# A minibinder at the surface of a DUF433 domain

The target was the DUF433 domain-containing protein from Phenylobacterium sp.

Target sequence: MPHDRIDINPRVMAGKPVIKGTRIPVEHLVRECAHGPPEWVAEQYDGLTADDVRAALAYAADHLNANRPSHAAE

Starting binder: SSLDDQIKELARALTARLRELAKTDDSEDVREAVETAEELVRELENGNDRALELMGKLLEPIFGVDDIDAETFRIAIELLMKLWERKAQQ

Folding the sequences together gives this model.
């Protein structure tokens, strides 16, 4: 499941979702996918796999809706 | 329906939602997003393999628009995921 690759820890990136074992925010990986395939994005980071990037995309589609910053009252 | 049909439906839905946003958001980012989404739909309907290029251009302004609603954002991400899925099958 994509959630198994995602970690949320208040002490890492102020609690933003990151790829487990890294400080790479899910949101950052989603933005990178505007520029190339998951394989290309993963190559920019040592130890990151294309499946990690796909997990970030899946997580964003399911979870960033609920936490999108543009809704301050949320 | 096929993966290609799903991609076209998402692209049409995304374009429709961006056009609605453009009625109340006069920013250049929203105008650019609408224009690029319209081109994306035309290229998909013509069977041209430019969808990922155009999607990349479309997503830059979308990530910059603070008032884009969650459903529009979800559709954009789902469309991106399906485009990479289709590419992986080629």
């Amino acid at each position: 499941m994509p959630h198994d690759r995602i970690d949320i820890n208040p002490r890492v990136m102020a609690g933003k979702p990151v790829i487990k074992g890294t400080r790479i925010p899910v949101e950052h990986l989603v933005r990178e996918c505007a520029h190339g395939p998951p394989e290309w994005v993963a190559e920019q980071y040592d130890g990151l796999t294309a499946d990690d990037v796909r997990a970030a995309l899946a997580y964003a589609a399911d979870h960033l809706n609920a936490n999108r910053p543009s809704h301050a009252a949320e | 329906s096929s993966l290609d049909d799903q991609i076209k439906e998402l692209a049409r839905a995304l374009t429709a939602r961006l056009r609605e946003l453009a009625k109340t958001d006069d920013s250049e980012d929203v105008r650019e997003a609408v224009e690029t989404a319209e081109e994306l739909v035309r290229e998909l309907e013509n069977g041209n393999d430019r969808a990922l290029e155009l999607m990349g251009k479309l997503l830059e302004p979308i990530f910059g628009v603070d008032d884009i609603d969650a459903e529009t954002f979800r559709i954009a991400i789902e469309l991106l995921m399906k485009l990479w899925e289709r590419k992986a099958q080629q």

Nothing was measured in a lab: every structure and effect described here is a computed prediction.

## The loop and its flanking helices

Once I68V was made in the binder, the predicted interaction was about as strong as in the starting design. I68, in the loop between helices 3 and 4, had only grazed target R68, and the shorter valine made no steady contact. That touch seemed dispensable, and the mutation was not kept.

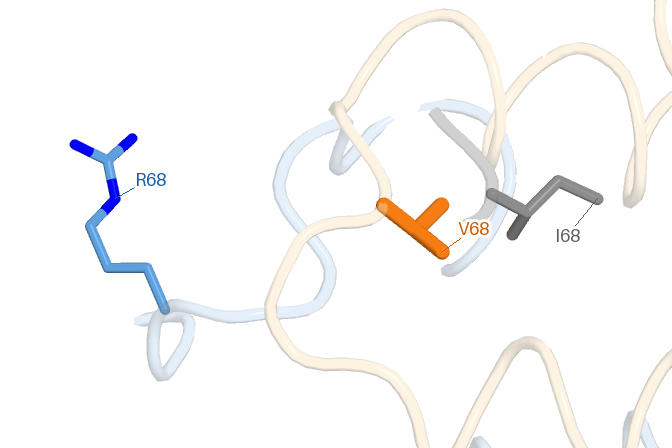
I68V near target R68, with the old side chain gray, the new one orange and target residues blue, as in all close-ups. Dashes in these pictures mark polar contacts in a single prediction; the description keeps to bonds found in a majority of the models.

In a word, the prediction for R74M was worse. R74, on helix 4, had lightly touched target A61, and with methionine no reliable pose emerged. So faint a contact hardly explained this, though losing a positive charge near target D62 may have mattered. Arginine stayed.

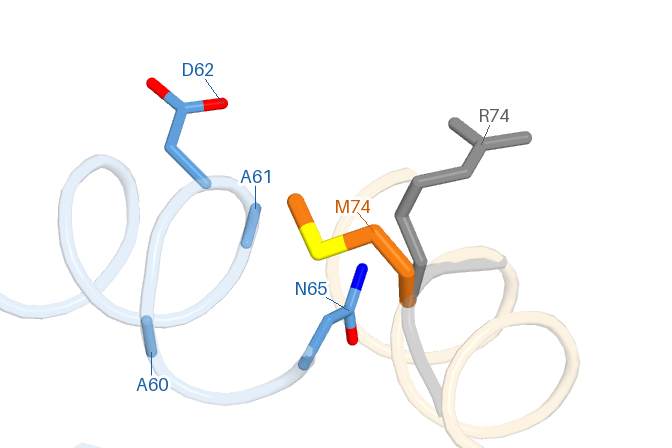
R74M, laid onto the earlier design's pose, with target A60, A61, D62 and N65.

L59A made for an essentially unchanged binder in the prediction. The helix 3 leucine had packed on target A34, whereas alanine only brushed A34 and H35. The binder shifted, bringing its I77 against target V30 and its L80 against A34, which perhaps compensated. Leucine was retained.

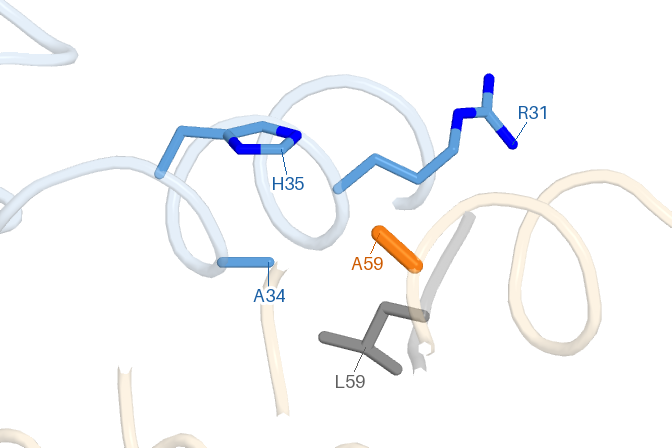
L59A, with the old binder laid onto the new pose, beside target R31, A34 and H35.

When F63M was introduced, predicted binding improved. The helix 3 phenylalanine had rested on target V30 and R31; methionine kept both and reached E27, although binder W84 lost its packing on target P38. A flexible chain probably followed this surface better than a rigid ring. This became the best design so far.

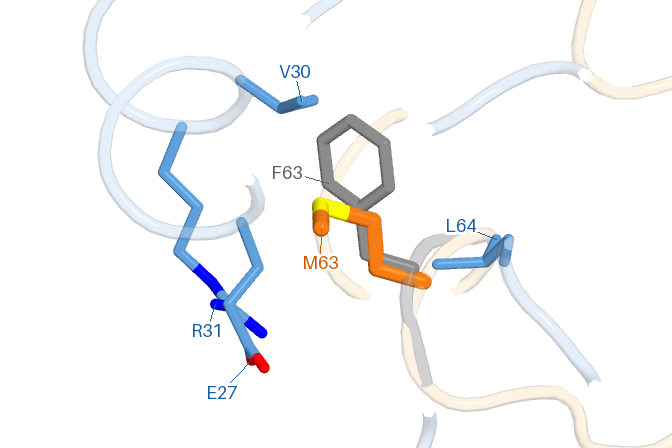
F63M, with the old binder laid onto the new pose, beside target E27, V30, R31 and L64.

With D25N in the sequence, expected affinity was about the same. Neither residue at this loop position made steady contact with the target, so removing the charge had little to act on. It was not adopted.

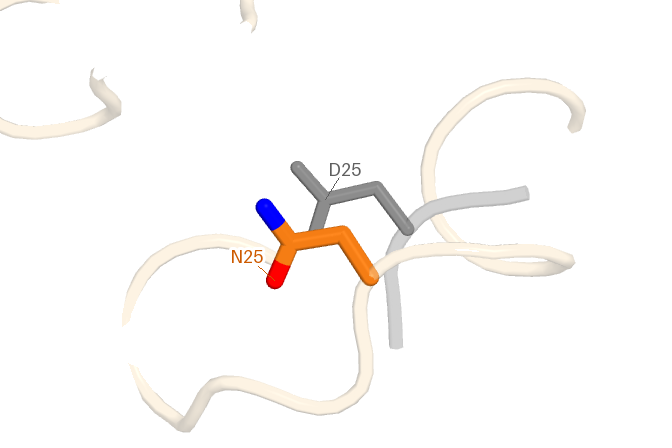
D25N, with no target residue close enough to draw.

## The surface around target L57

Once I77N was made, the modelled interaction was severely undermined. I77, on helix 4, had packed against target L57, and the variant had no dependable pose. An amide needs hydrogen-bond partners, which this nonpolar patch was probably ill equipped to offer. Isoleucine stayed.

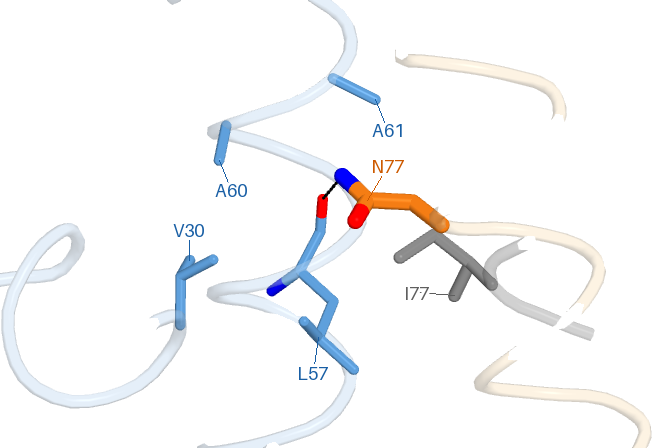
I77N with target V30, L57, A60 and A61.

The computed verdict on M81H was far worse. M81, one turn along helix 4, had also lain against target L57, and histidine left the binder without a convincing placement. A stiff, polar ring was likely a poor substitute for a pliable, oily chain, and it was discarded.

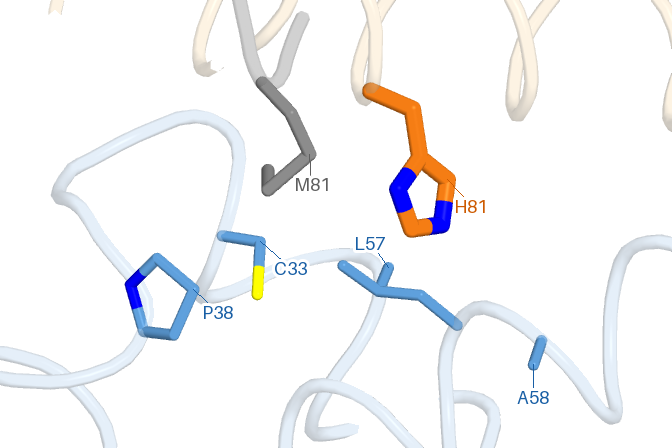
M81H with target C33, P38, L57 and A58.

## From target R31 to L64

E60W+D69T made for a weaker predicted binder and was dropped. E60, on helix 3, had formed a salt bridge with target R31; tryptophan packed on that arginine but could not pair with its charge. In the loop, threonine skimmed target N65 just as D69 had. The lost bridge was a plausible cause, but the mutations were not separated.

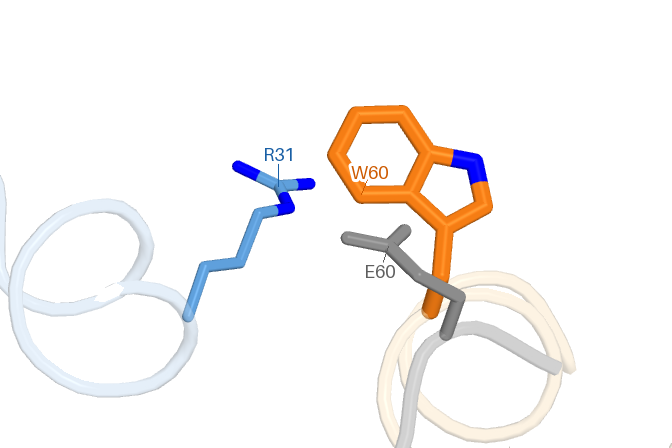
E60W beside target R31.

When F73W was introduced, modelled binding weakened. F73, on helix 4, had packed on target A60 and L64, while tryptophan lay on V30 and L64. Binder E60 gained packing on target R31, but binder R74 lost its packing on A61. The larger ring may have disturbed a close fit, so phenylalanine remained.

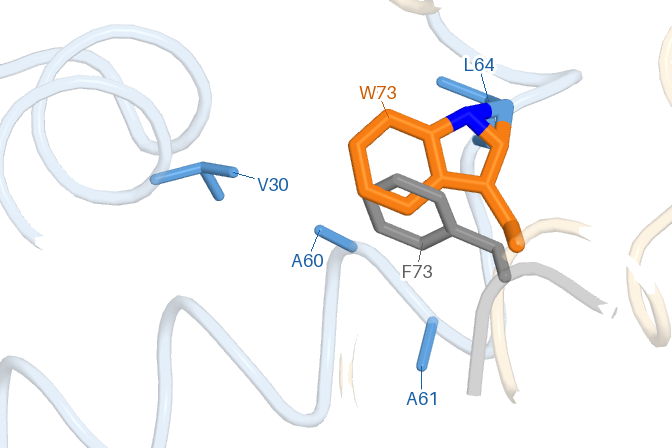
F73W with target V30, A60, A61 and L64.

With L59K in the sequence, predicted affinity was far lower. In the best design so far, L59 packed on target V30, and lysine gave no trustworthy pose. Since alanine had been tolerated earlier, the likely trouble was a positive charge against a nonpolar spot, close to target R31. Lysine was rejected.

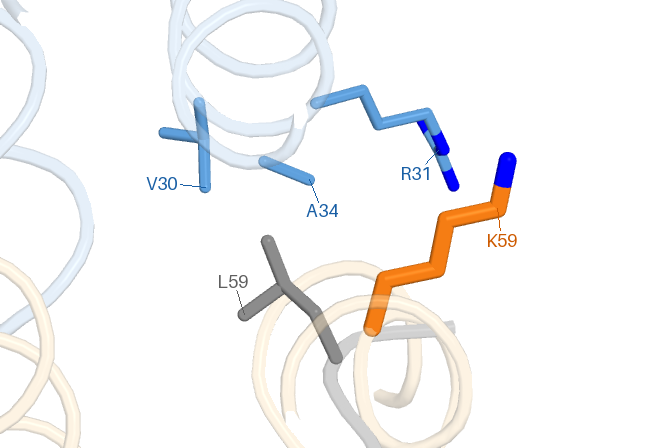
L59K, laid onto the earlier design's pose, with target V30, R31 and A34.

## The loop's edge and the hydrophobic face

Once P61A+D66E was made, the computed interaction was essentially preserved. Position 61, on helix 3, made no steady target contact as either residue. D66, in the loop, had grazed target R68, and glutamate lost that touch while keeping the charge. Little changed at the interface, and neither mutation was carried forward.

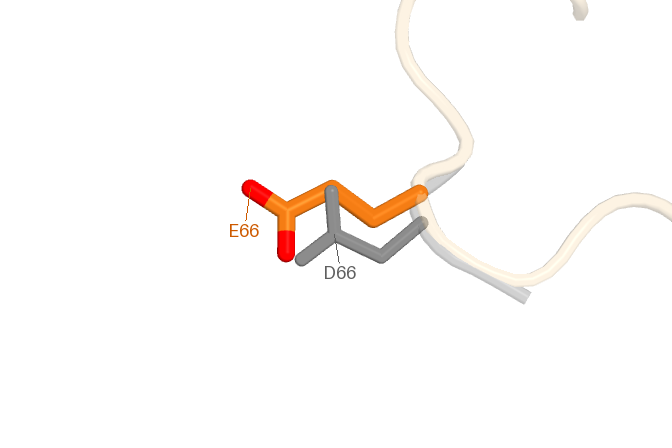
D66E, with the old binder laid onto the new pose and no target residue close enough to draw.

In a word, the prediction for I77F was neutral. Where isoleucine had packed on target L57, phenylalanine spread across V30, L57, A60 and A61. Binder M63 also reached target L64, and binder R74 traded packing on A61 for a salt bridge with D62. The site evidently accepted a large hydrophobic group, but the added contacts brought no clear gain, and isoleucine stayed.

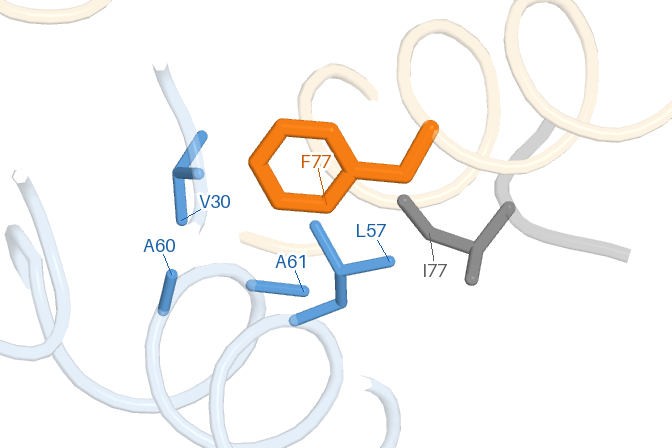
I77F with target V30, L57, A60 and A61.

V65A+M81K made for a poorer binder in the prediction. Alanine lost the faint touch of loop residue V65 on target N65, and K81 lay on target A58 instead of L57. The binder moved: its W84 regained target P38, but its E60 lost the bridge to R31 and its M63 left E27. A charge near L57 was a reasonable suspect, though not tested alone. Both mutations were dropped.

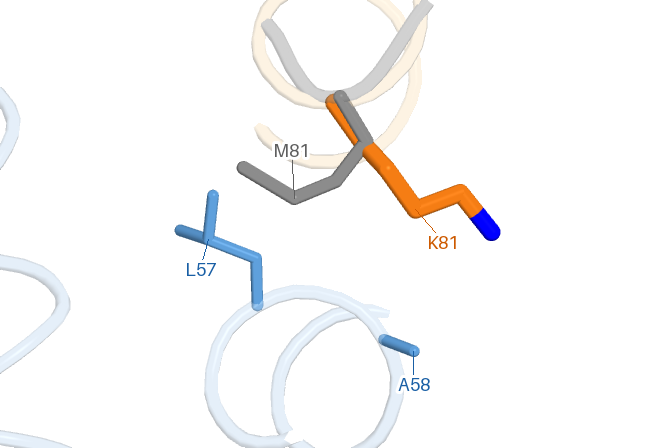
M81K, with the old binder laid onto the new pose, beside target L57 and A58.

When M63F+F73L was introduced, predicted binding weakened. F63 kept target V30 and R31 but lost E27. L73 only brushed target L64, where phenylalanine had packed on both A60 and L64, and the pose shifted. Either loss could have contributed, and the pair was not kept.

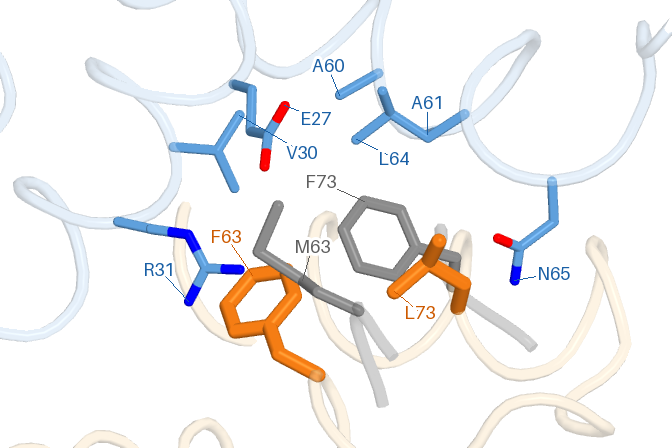
M63F+F73L with target E27, V30, R31, A60, A61, L64 and N65.

With L59I+I77V in the sequence, expected affinity was higher. I59 packed on target A34 where leucine had met V30, and V77 kept target L57 while adding A61. Both side chains remained hydrophobic, and their compact, branched shapes may have let the helices settle more closely. Neither could be credited alone, and both entered the best design so far.

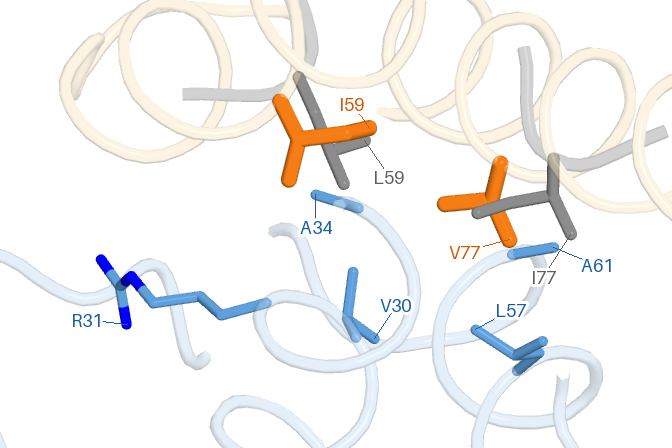
L59I+I77V with target V30, R31, A34, L57 and A61.

## Around target A61, N65 and E27

Once D69Y was made, the predicted interaction was badly undermined. The loop aspartate had barely reached target N65, and tyrosine made no steady contact. The binder shifted, its E60 losing the bridge to target R31 and its F73 leaving A60. Aspartate just before a helix often caps it, so the effect may have arisen within the binder. D69 stayed.

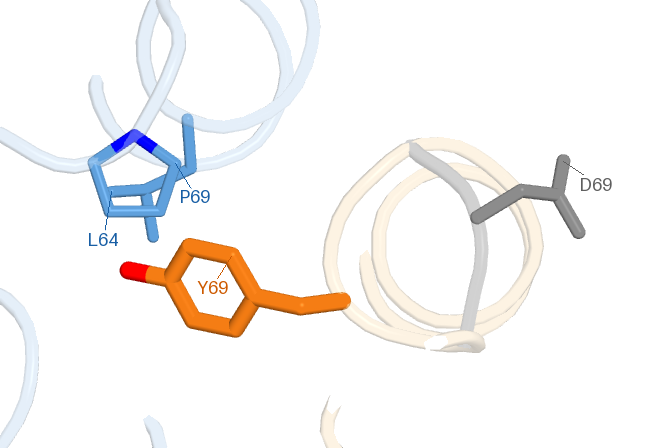
D69Y, with the old binder laid onto the new pose, beside target L64 and P69.

The computed verdict on E78I was better. The helix 4 glutamate had made no steady target contact, and isoleucine just touched target A61. That alone explained little; removing a negative charge from the rim of a nonpolar patch, near target D62, may have helped. The mutation joined the best design so far.

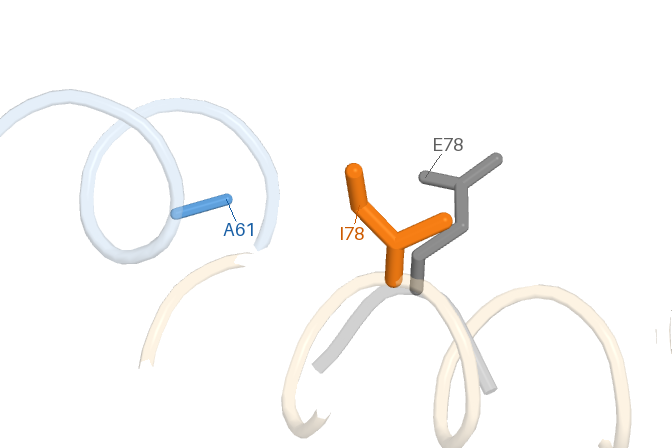
E78I beside target A61.

D69Q+I78L made for a weaker modelled binder. Glutamine lost the light touch of D69 on target N65, while L78 packed on target A61 more fully than isoleucine had. The firmer packing did not yield a better design, perhaps because the loop again missed its aspartate, though the two effects were not separated. Neither mutation was kept.

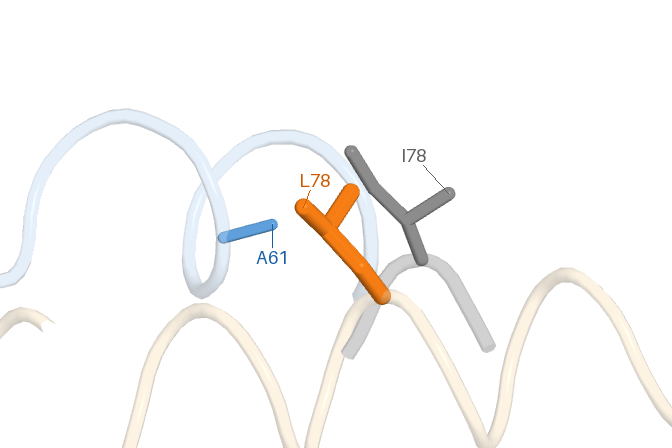
I78L beside target A61.

When M63F was introduced alone, predicted binding weakened greatly. Phenylalanine again held target V30 and R31 without reaching E27. Binder A70 gained packing on target N65 and binder L80 on A34, but binder F73 lost A60. This reversal supported the earlier inference that methionine fitted here better than a rigid ring, and M63 stayed.

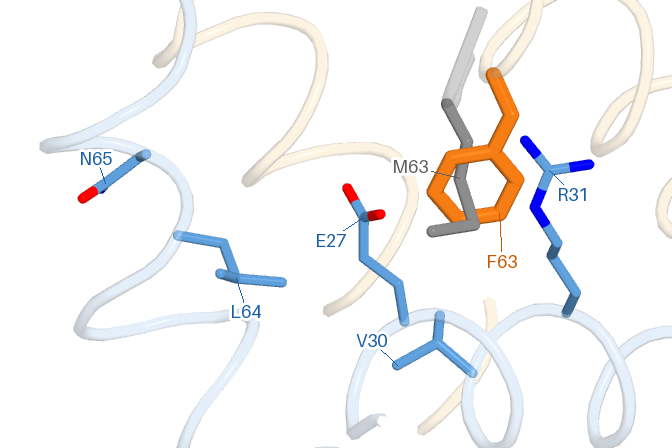
M63F with target E27, V30, R31, L64 and N65.

## What the target surface favored

The best design overall carried L59I+F63M+I77V+E78I. It was predicted to bind far better than the starting design, with a confidently modelled interface.

Final binder: SSLDDQIKELARALTARLRELAKTDDSEDVREAVETAEELVRELENGNDRALELMGKLIEPIMGVDDIDAETFRIAVILLMKLWERKAQQ

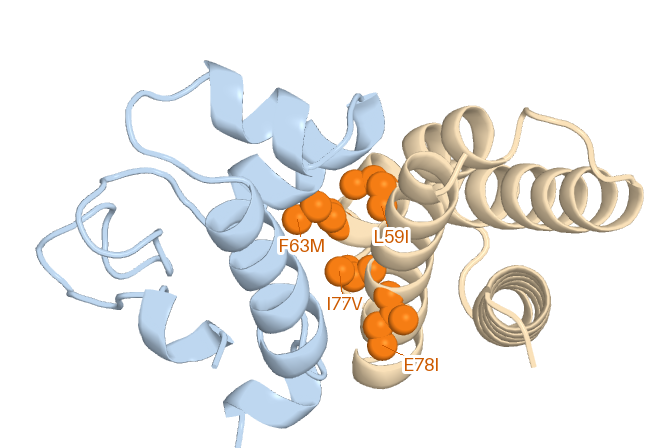
The whole final complex, with the target pale blue, the binder pale orange and side chains that differ from the start as orange spheres.

The predictions favored a well-fitted hydrophobic face on binder helices 3 and 4. On helix 3, that meant a nonpolar residue such as I59 against target V30 and A34, and flexible M63 across E27, V30 and R31. On helix 4, it meant F73 on target A60, L64 and N65, hydrophobic V77 on L57 and A61, and M81 on L57 and A58, with isoleucine preferred to glutamate at 78. Binder A70 packed on target A66, L80 on C33, and W84 on G36, P37 and P38 with a hydrogen bond to the C33 backbone, but these three positions were never varied.

Complementary charges bordered that face: binder E60 paired with target R31, R74 with D62, and D66 with R68, although the last position appeared tolerant. The predictions argued against lysine at 59, polar or charged residues at 77 and 81, phenylalanine at 63, tryptophan at 73 and methionine at 74. They also favored keeping D69, since every variant that replaced it fared worse. Extra bulk or extra contacts alone were no reliable route to better predicted binding.